Designing a minibinder against a bacterial M48 family metallopeptidase

A tyrosine stands out on a helix of the target, a bacterial M48 family metallopeptidase, with small alanines to one side and a lysine and an arginine to the other. The starting binder, 91 residues long, lays three strands across this surface. Every structure and outcome here is a prediction, with no experimental measurement behind it.

Target sequence: MNNFCKAAAVEAFKAYFTTKGQQRFGDRVNHFAPKVGVRITGIKIKDLGFRWASCGTSGVLNFHWACMMAPLKIIDYIVVHELCHLHQRNHSDRFWNEVDKVMPDYAERKEWLRKHGASLTL

Starting binder: MIEQTPFALTIEDKEGNITKRLYLMYDEDDNEIILLIIDYNNKTGATTSKLFTHKSDNGYLGYKEAKKLKKELKKNKGQSPEEVWAKVVKQ

This is the structural model for those sequences.
Amino acid sequence: MNNFCKAAAVEAFKAYFTTKGQQRFGDRVNHFAPKVGVRITGIKIKDLGFRWASCGTSGVLNFHWACMMAPLKIIDYIVVHELCHLHQRNHSDRFWNEVDKVMPDYAERKEWLRKHGASLTL
Amino acid sequence: MIEQTPFALTIEDKEGNITKRLYLMYDEDDNEIILLIIDYNNKTGATTSKLFTHKSDNGYLGYKEAKKLKKELKKNKGQSPEEVWAKVVKQ
């Protein structure tokens, strides 16, 4: 019924947010990378399914296009989270200590994403 | 963001057949209103899309325009959404 219209909308917004996201995630990564103490090779905005982001072994950070529908505060958390994976691959206590150093209120932002992340879709 | 997902509105003909689907979003970080219009051909199932964007001079004005546009789109479902956009955004 609405499936054809929704699919068309997803394709149009995906295209729009992939372009816009390159700049916005780029700006936020540039802001936080020095604070985390890492260098990155690049970023890509793409369709990651149900994942918000991923960190490749080459240092390229990938961000899901629909994250652009989240508040900037949540985008910043996703960015910091992925940057910290350049220090720690696993979600150990050590990983969360790295996040805490840069973003002491990360738990609030993580909780927002737990509660509302599934609604970042059309 | 005003909403977790874009505000969505379905336009139907008199027989209840969907002819358009509208998505309205406001990007408060860029003060930008985004209207996506999907035209749906009931006979073929084909869709076409049109994306309209407008960047406002400031956040107060942009937010006001977005709210007005949402209100006008809901009230004027019989009017072409392109015309409603032009009335509200072009001023």

Each mutant is made from the incumbent, the best design so far, and compared with it. Target residues are marked as such, and all others are the binder's.

1. Problem: I38, on strand 3, rests against target C5, A8 and A9. What does I38Y do? Solution: The mutant ranks far lower and cannot be placed reliably on the target. A tyrosine ring is probably too large for this close fit against small residues.

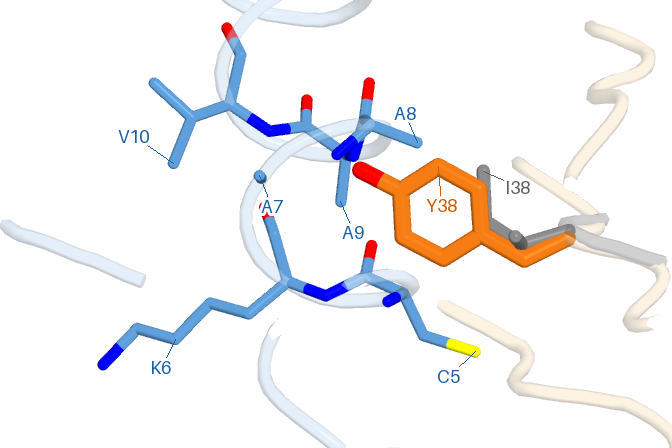
I38Y laid onto the earlier pose, with the old side chain gray, the new one orange and target residues C5 to V10 blue. Only one of the repeated predictions is pictured each time, with dashes for its possible hydrogen bonds; the discussion ignores those that don't recur across predictions.

2. Problem: How does I38T fare against the same target C5, A8 and A9? Solution: It is predicted to bind far worse, again without a dependable pose. Threonine keeps the branching but is smaller and polar, so the site seems to need both the size and the hydrophobicity of isoleucine.

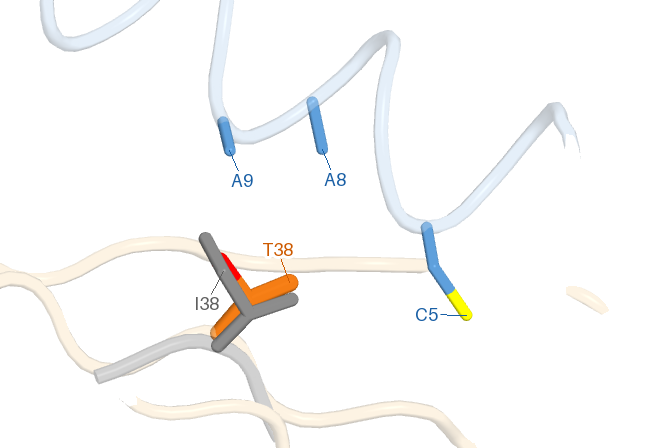
I38T beside target C5, A8 and A9.

3. Problem: The binder's first residue, M1, touches target M69. What follows from M1Q? Solution: The ranking hardly moves, and the edit is dropped. Q1 finds no lasting partner and a few contacts elsewhere lapse, suggesting that methionine contributes little in this arrangement.

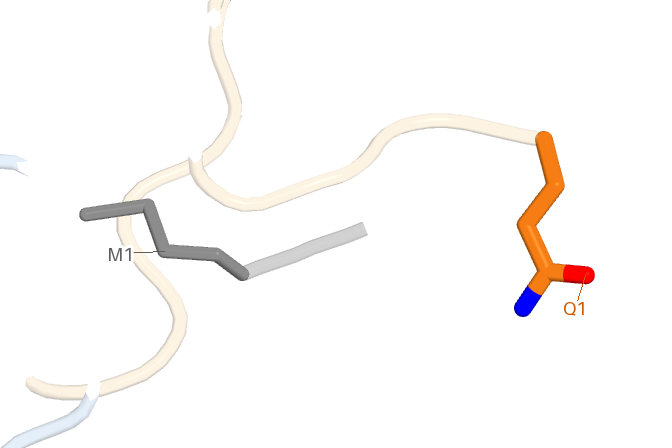
M1Q, with the old binder laid onto the new pose.

4. Problem: E3, in the opening loop, has no stable contact with the target. What happens with E3P? Solution: This mutant ranks higher and becomes the incumbent. P3 lies against target W112, H116 and L120, while M1 gains target P71, K73 and I74. Q4 loses target W112, and M25 loses target F13 and M69. Proline may stiffen the loop while offering a nonpolar ring to a largely hydrophobic patch.

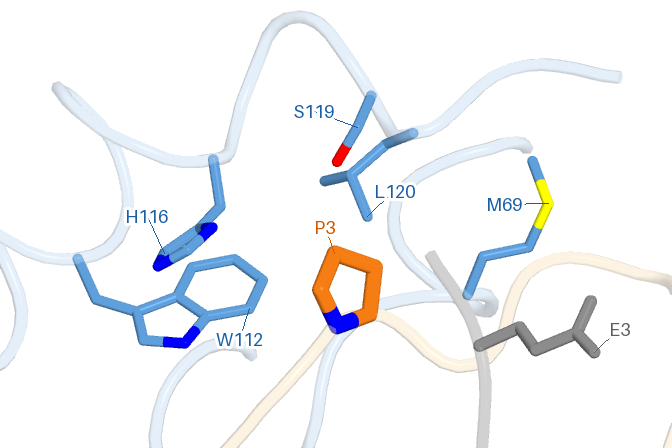
E3P near target W112, H116 and L120, with the old binder laid onto the new pose.

5. Problem: D27, on strand 2, forms a salt bridge with target R24. What is the effect of D27Q? Solution: Predicted binding is far worse, and no reliable pose emerges. Glutamine is longer and neutral, so losing the charge pair is a likely cause.

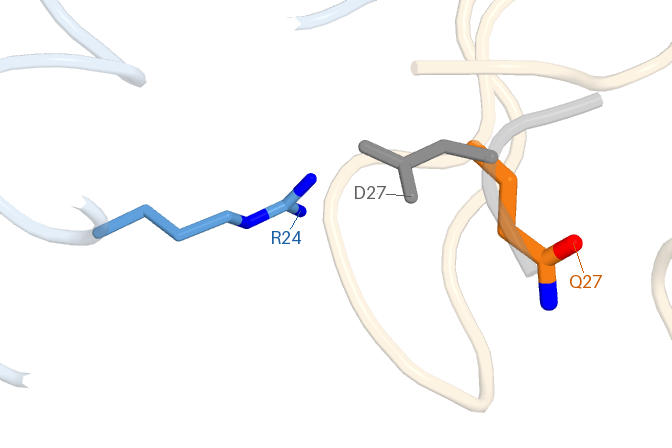
D27Q laid onto the earlier pose, beside target R24.

6. Problem: Loop residue Q79 makes no consistent target contact. How does Q79I compare? Solution: It ranks about level and is not kept. I79 finds no partner either, which probably explains the indifference, although M25 regains target M69.

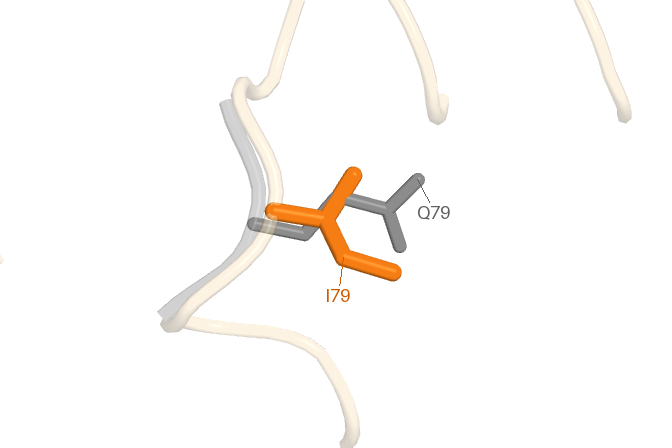
The Q79I edit in close-up.

7. Problem: L51, on strand 4, leans on target Y16. What comes of L51F? Solution: The mutant is predicted to bind better, so the incumbent now carries E3P and L51F. F51 reaches target A12 and F13 as well as Y16, and D27 recovers a salt bridge with target K20. The broader ring plausibly covers more of the helix's nonpolar face.

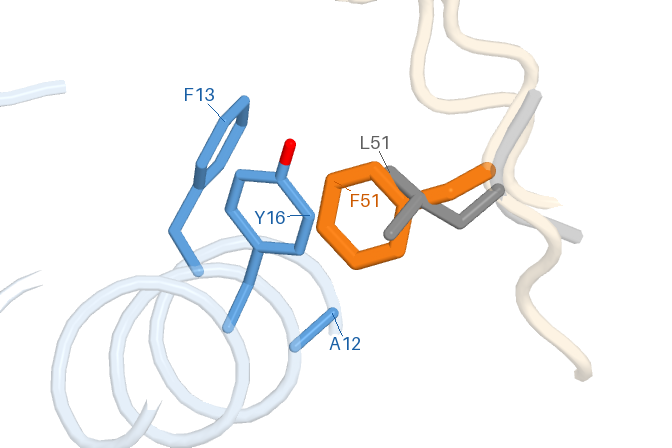
L51F with target A12, F13 and Y16.

8. Problem: T5, in the opening loop, sits against target M69 and L120. Where does T5Q rank? Solution: It ranks lower. Q5 instead hydrogen-bonds to the backbone of target S119 and T121, and P3 gains target S119. These bonds, which compete with water, apparently do not repay the lost nonpolar packing.

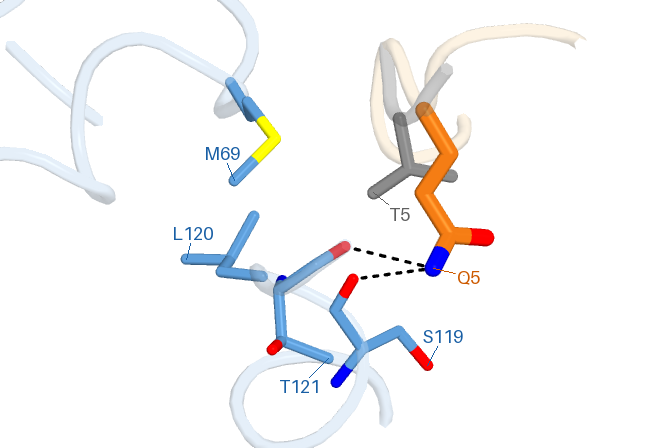
T5Q among target M69, S119, L120 and T121.

9. Problem: S49, on strand 4, only grazes target A12. What does S49Q change? Solution: The design is predicted to bind worse. Q49 merely brushes target A8 and A12, and D29 stops packing against target R24. A long polar side chain may be awkward to accommodate beside these alanines.

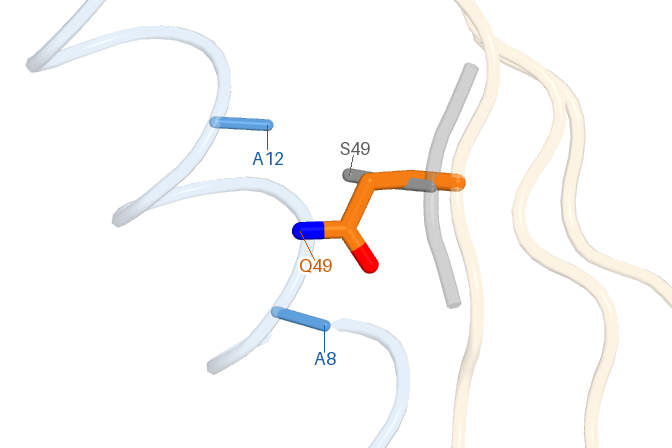
S49Q next to target A8 and A12.

10. Problem: Y23, on strand 2, spans target A9, F13 and L122. How does Y23N do? Solution: It ranks far lower. N23 retains only target F13, and T5 loses target M69, although R21 picks up target K6 and I34 target F13. The small amide probably cannot bridge the hydrophobic surfaces that the ring covers.

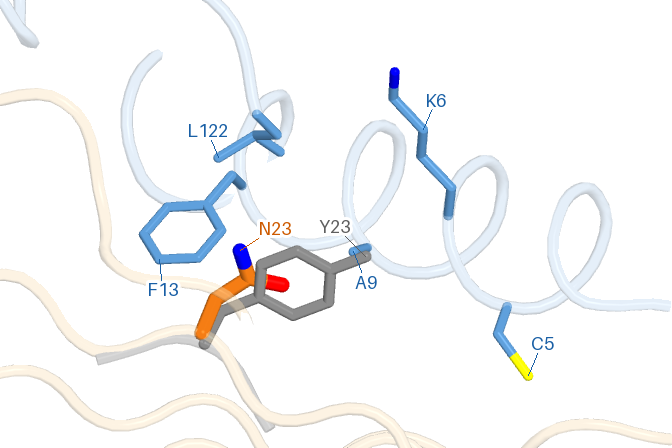
Y23N facing target A9, F13 and L122.

11. Problem: Loop residue Q4 shares a backbone-to-backbone hydrogen bond with target M69 and also bonds to the backbone of target A70. What about Q4N? Solution: Predicted binding is essentially unchanged, and the incumbent stays. N4 keeps only the first bond, and D29 loses target L72. The bond to target A70 therefore looks dispensable.

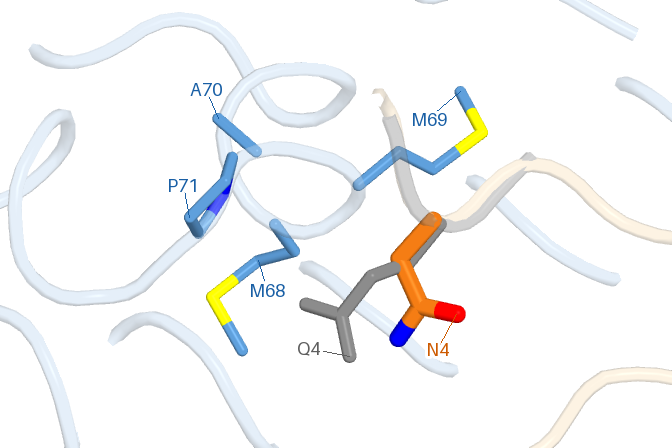
Q4N alongside target M68, M69, A70 and P71.

12. Problem: S49 makes only glancing contact with target A12. What results from S49D? Solution: The two designs rank about equally, and serine remains. D49 settles against target A12. Since aspartate is tolerated, glutamine's trouble here may be length more than polarity.

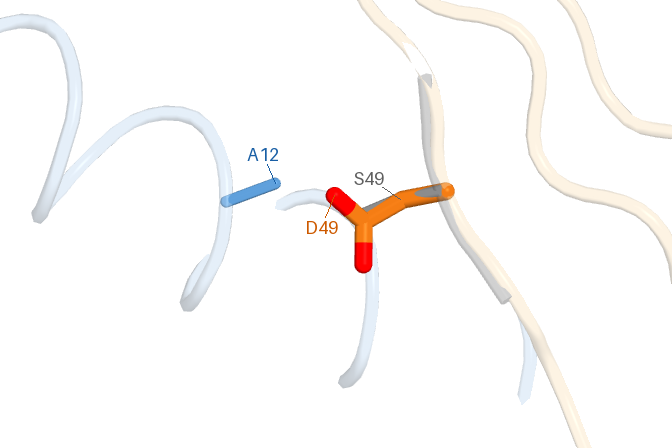
S49D beside target A12.

13. Problem: Y23 contacts target A9, F13 and L122. How does Y23L fare? Solution: The mutant is predicted to bind far worse, and its placement is uncertain. Taken with Y23N, this suggests that hydrophobicity alone is insufficient and that tyrosine's reach or flat shape matters.

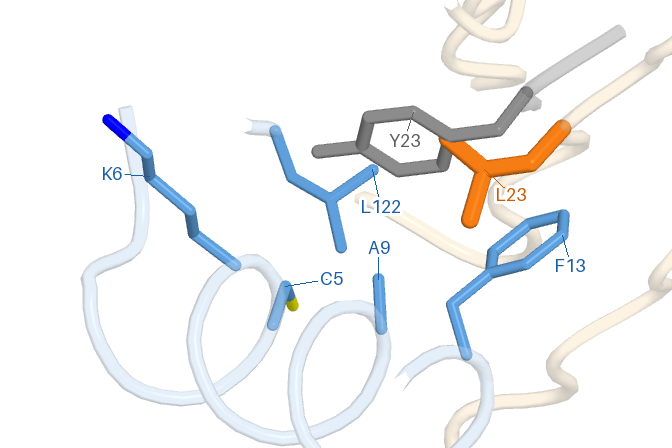
Y23L with target A9, F13 and L122.

14. Problem: E32, on strand 3, pairs its charge with target K20. What does E32D do? Solution: It ranks far lower. D32 keeps the salt bridge and adds a hydrogen bond to target Y16, but D27 loses target K20, D29 target L72, and T47 target A8. K55 also ends up near the like-charged target K20. The shorter side chain may pull the surrounding charge network out of position.

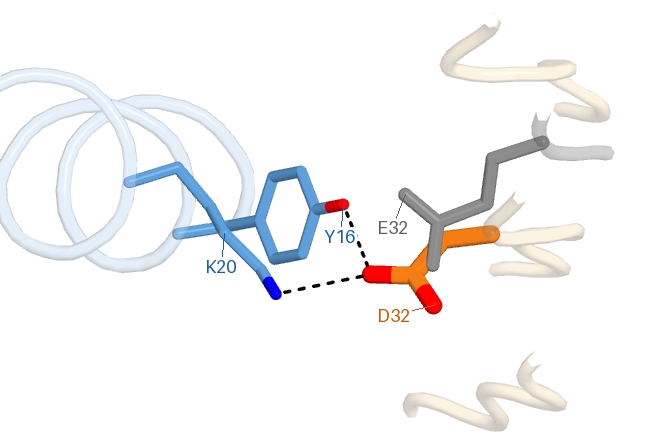
E32D near target Y16 and K20.

15. Problem: M1 now nestles against target P71, K73, I74 and W112, with a backbone hydrogen bond to that tryptophan. How does M1D compare? Solution: Predicted binding is worse. D1 holds none of these contacts, probably because a short, charged side chain suits the nonpolar patch poorly. The neutral result for M1Q comes from a design without E3P, where methionine has less to lose.

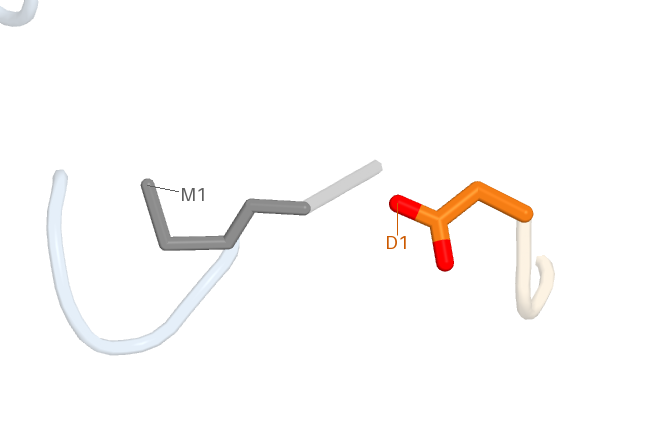
M1D, with the old binder laid onto the new pose.

16. Problem: T47, on strand 4, meets target F4 and A8. What follows from T47I? Solution: The mutant ranks lower. I47 touches only target F4, so the extra bulk may prevent a close fit against target A8.

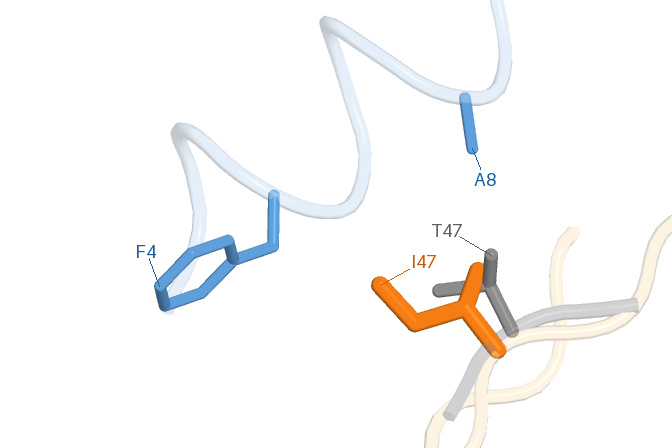
T47I by target F4 and A8.

17. Problem: T53, on strand 4, lies against target Y16. What is the effect of T53L? Solution: It is predicted to bind about as well and is not carried forward. L53 touches the same tyrosine and gains no other partner, so its added size seems to offer nothing.

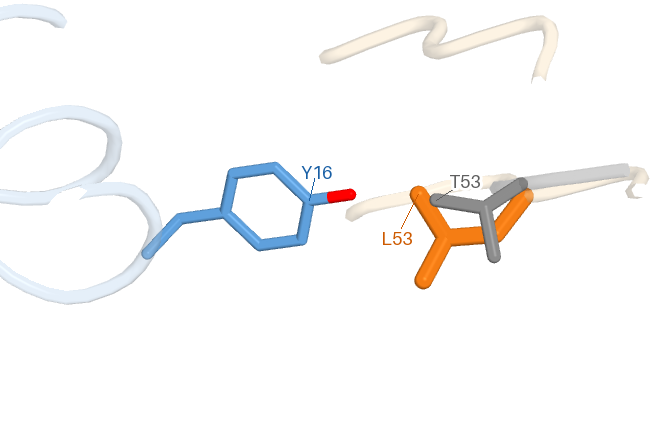
T53L next to target Y16.

18. Problem: Loop residue N42 lightly brushes the target's own M1. Where does N42M rank? Solution: It roughly ties with the incumbent, which stays. M42 makes no persistent contact, suggesting that this position is peripheral.

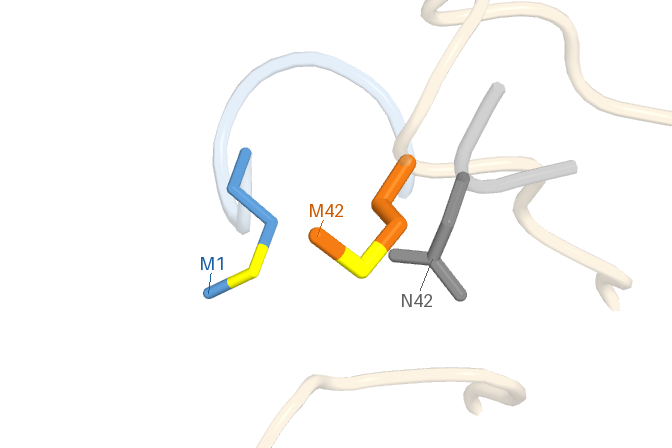
N42M near target M1.

19. Problem: R21, on strand 2, rests on target C5. What happens with R21Y? Solution: The mutant is predicted to bind worse. Y21 touches target M1 and C5, but I38 loses target C5. The rigid ring may gain its contact at the expense of that sensitive neighbor.

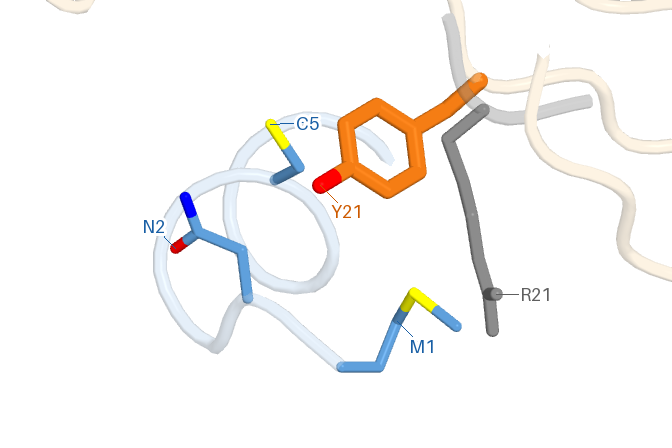
R21Y with target M1, N2 and C5.

The best design overall carries E3P and L51F. It ranks far higher than the start, and its interface is predicted with confidence.

Final binder: MIPQTPFALTIEDKEGNITKRLYLMYDEDDNEIILLIIDYNNKTGATTSKFFTHKSDNGYLGYKEAKKLKKELKKNKGQSPEEVWAKVVKQ

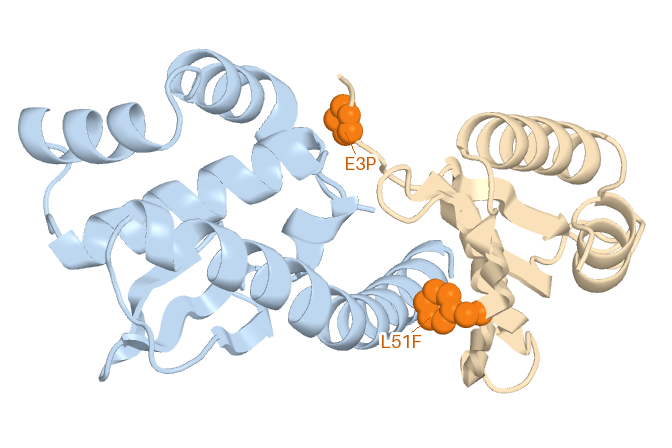
The final complex, with the target pale blue, the binder pale orange and the E3P and L51F side chains as orange spheres.

What does this target want from a binder? Along the target helix, the predictions favor closely fitted packing: isoleucine at binder position 38 against target C5, A8 and A9, tyrosine at 23 across target A9, F13 and L122, and phenylalanine at 51 against target A12, F13 and Y16. Around target K20 and R24, they favor acidic side chains of particular lengths, aspartate at 27 and glutamate at 32. D29 and D30 add salt bridges, and M25, I34, L36 and Y40 add packing, though no edit tests them.

In the opening loop, the predictions favor proline at 3 against target W112 and H116, with methionine at 1 and threonine at 5 supplying nonpolar contact. They disfavor enlarging or shrinking I38, removing the ring at 23, neutralizing D27, shortening E32, placing aspartate at 1 or glutamine at 5 or 49, and introducing tyrosine at 21 or isoleucine at 47.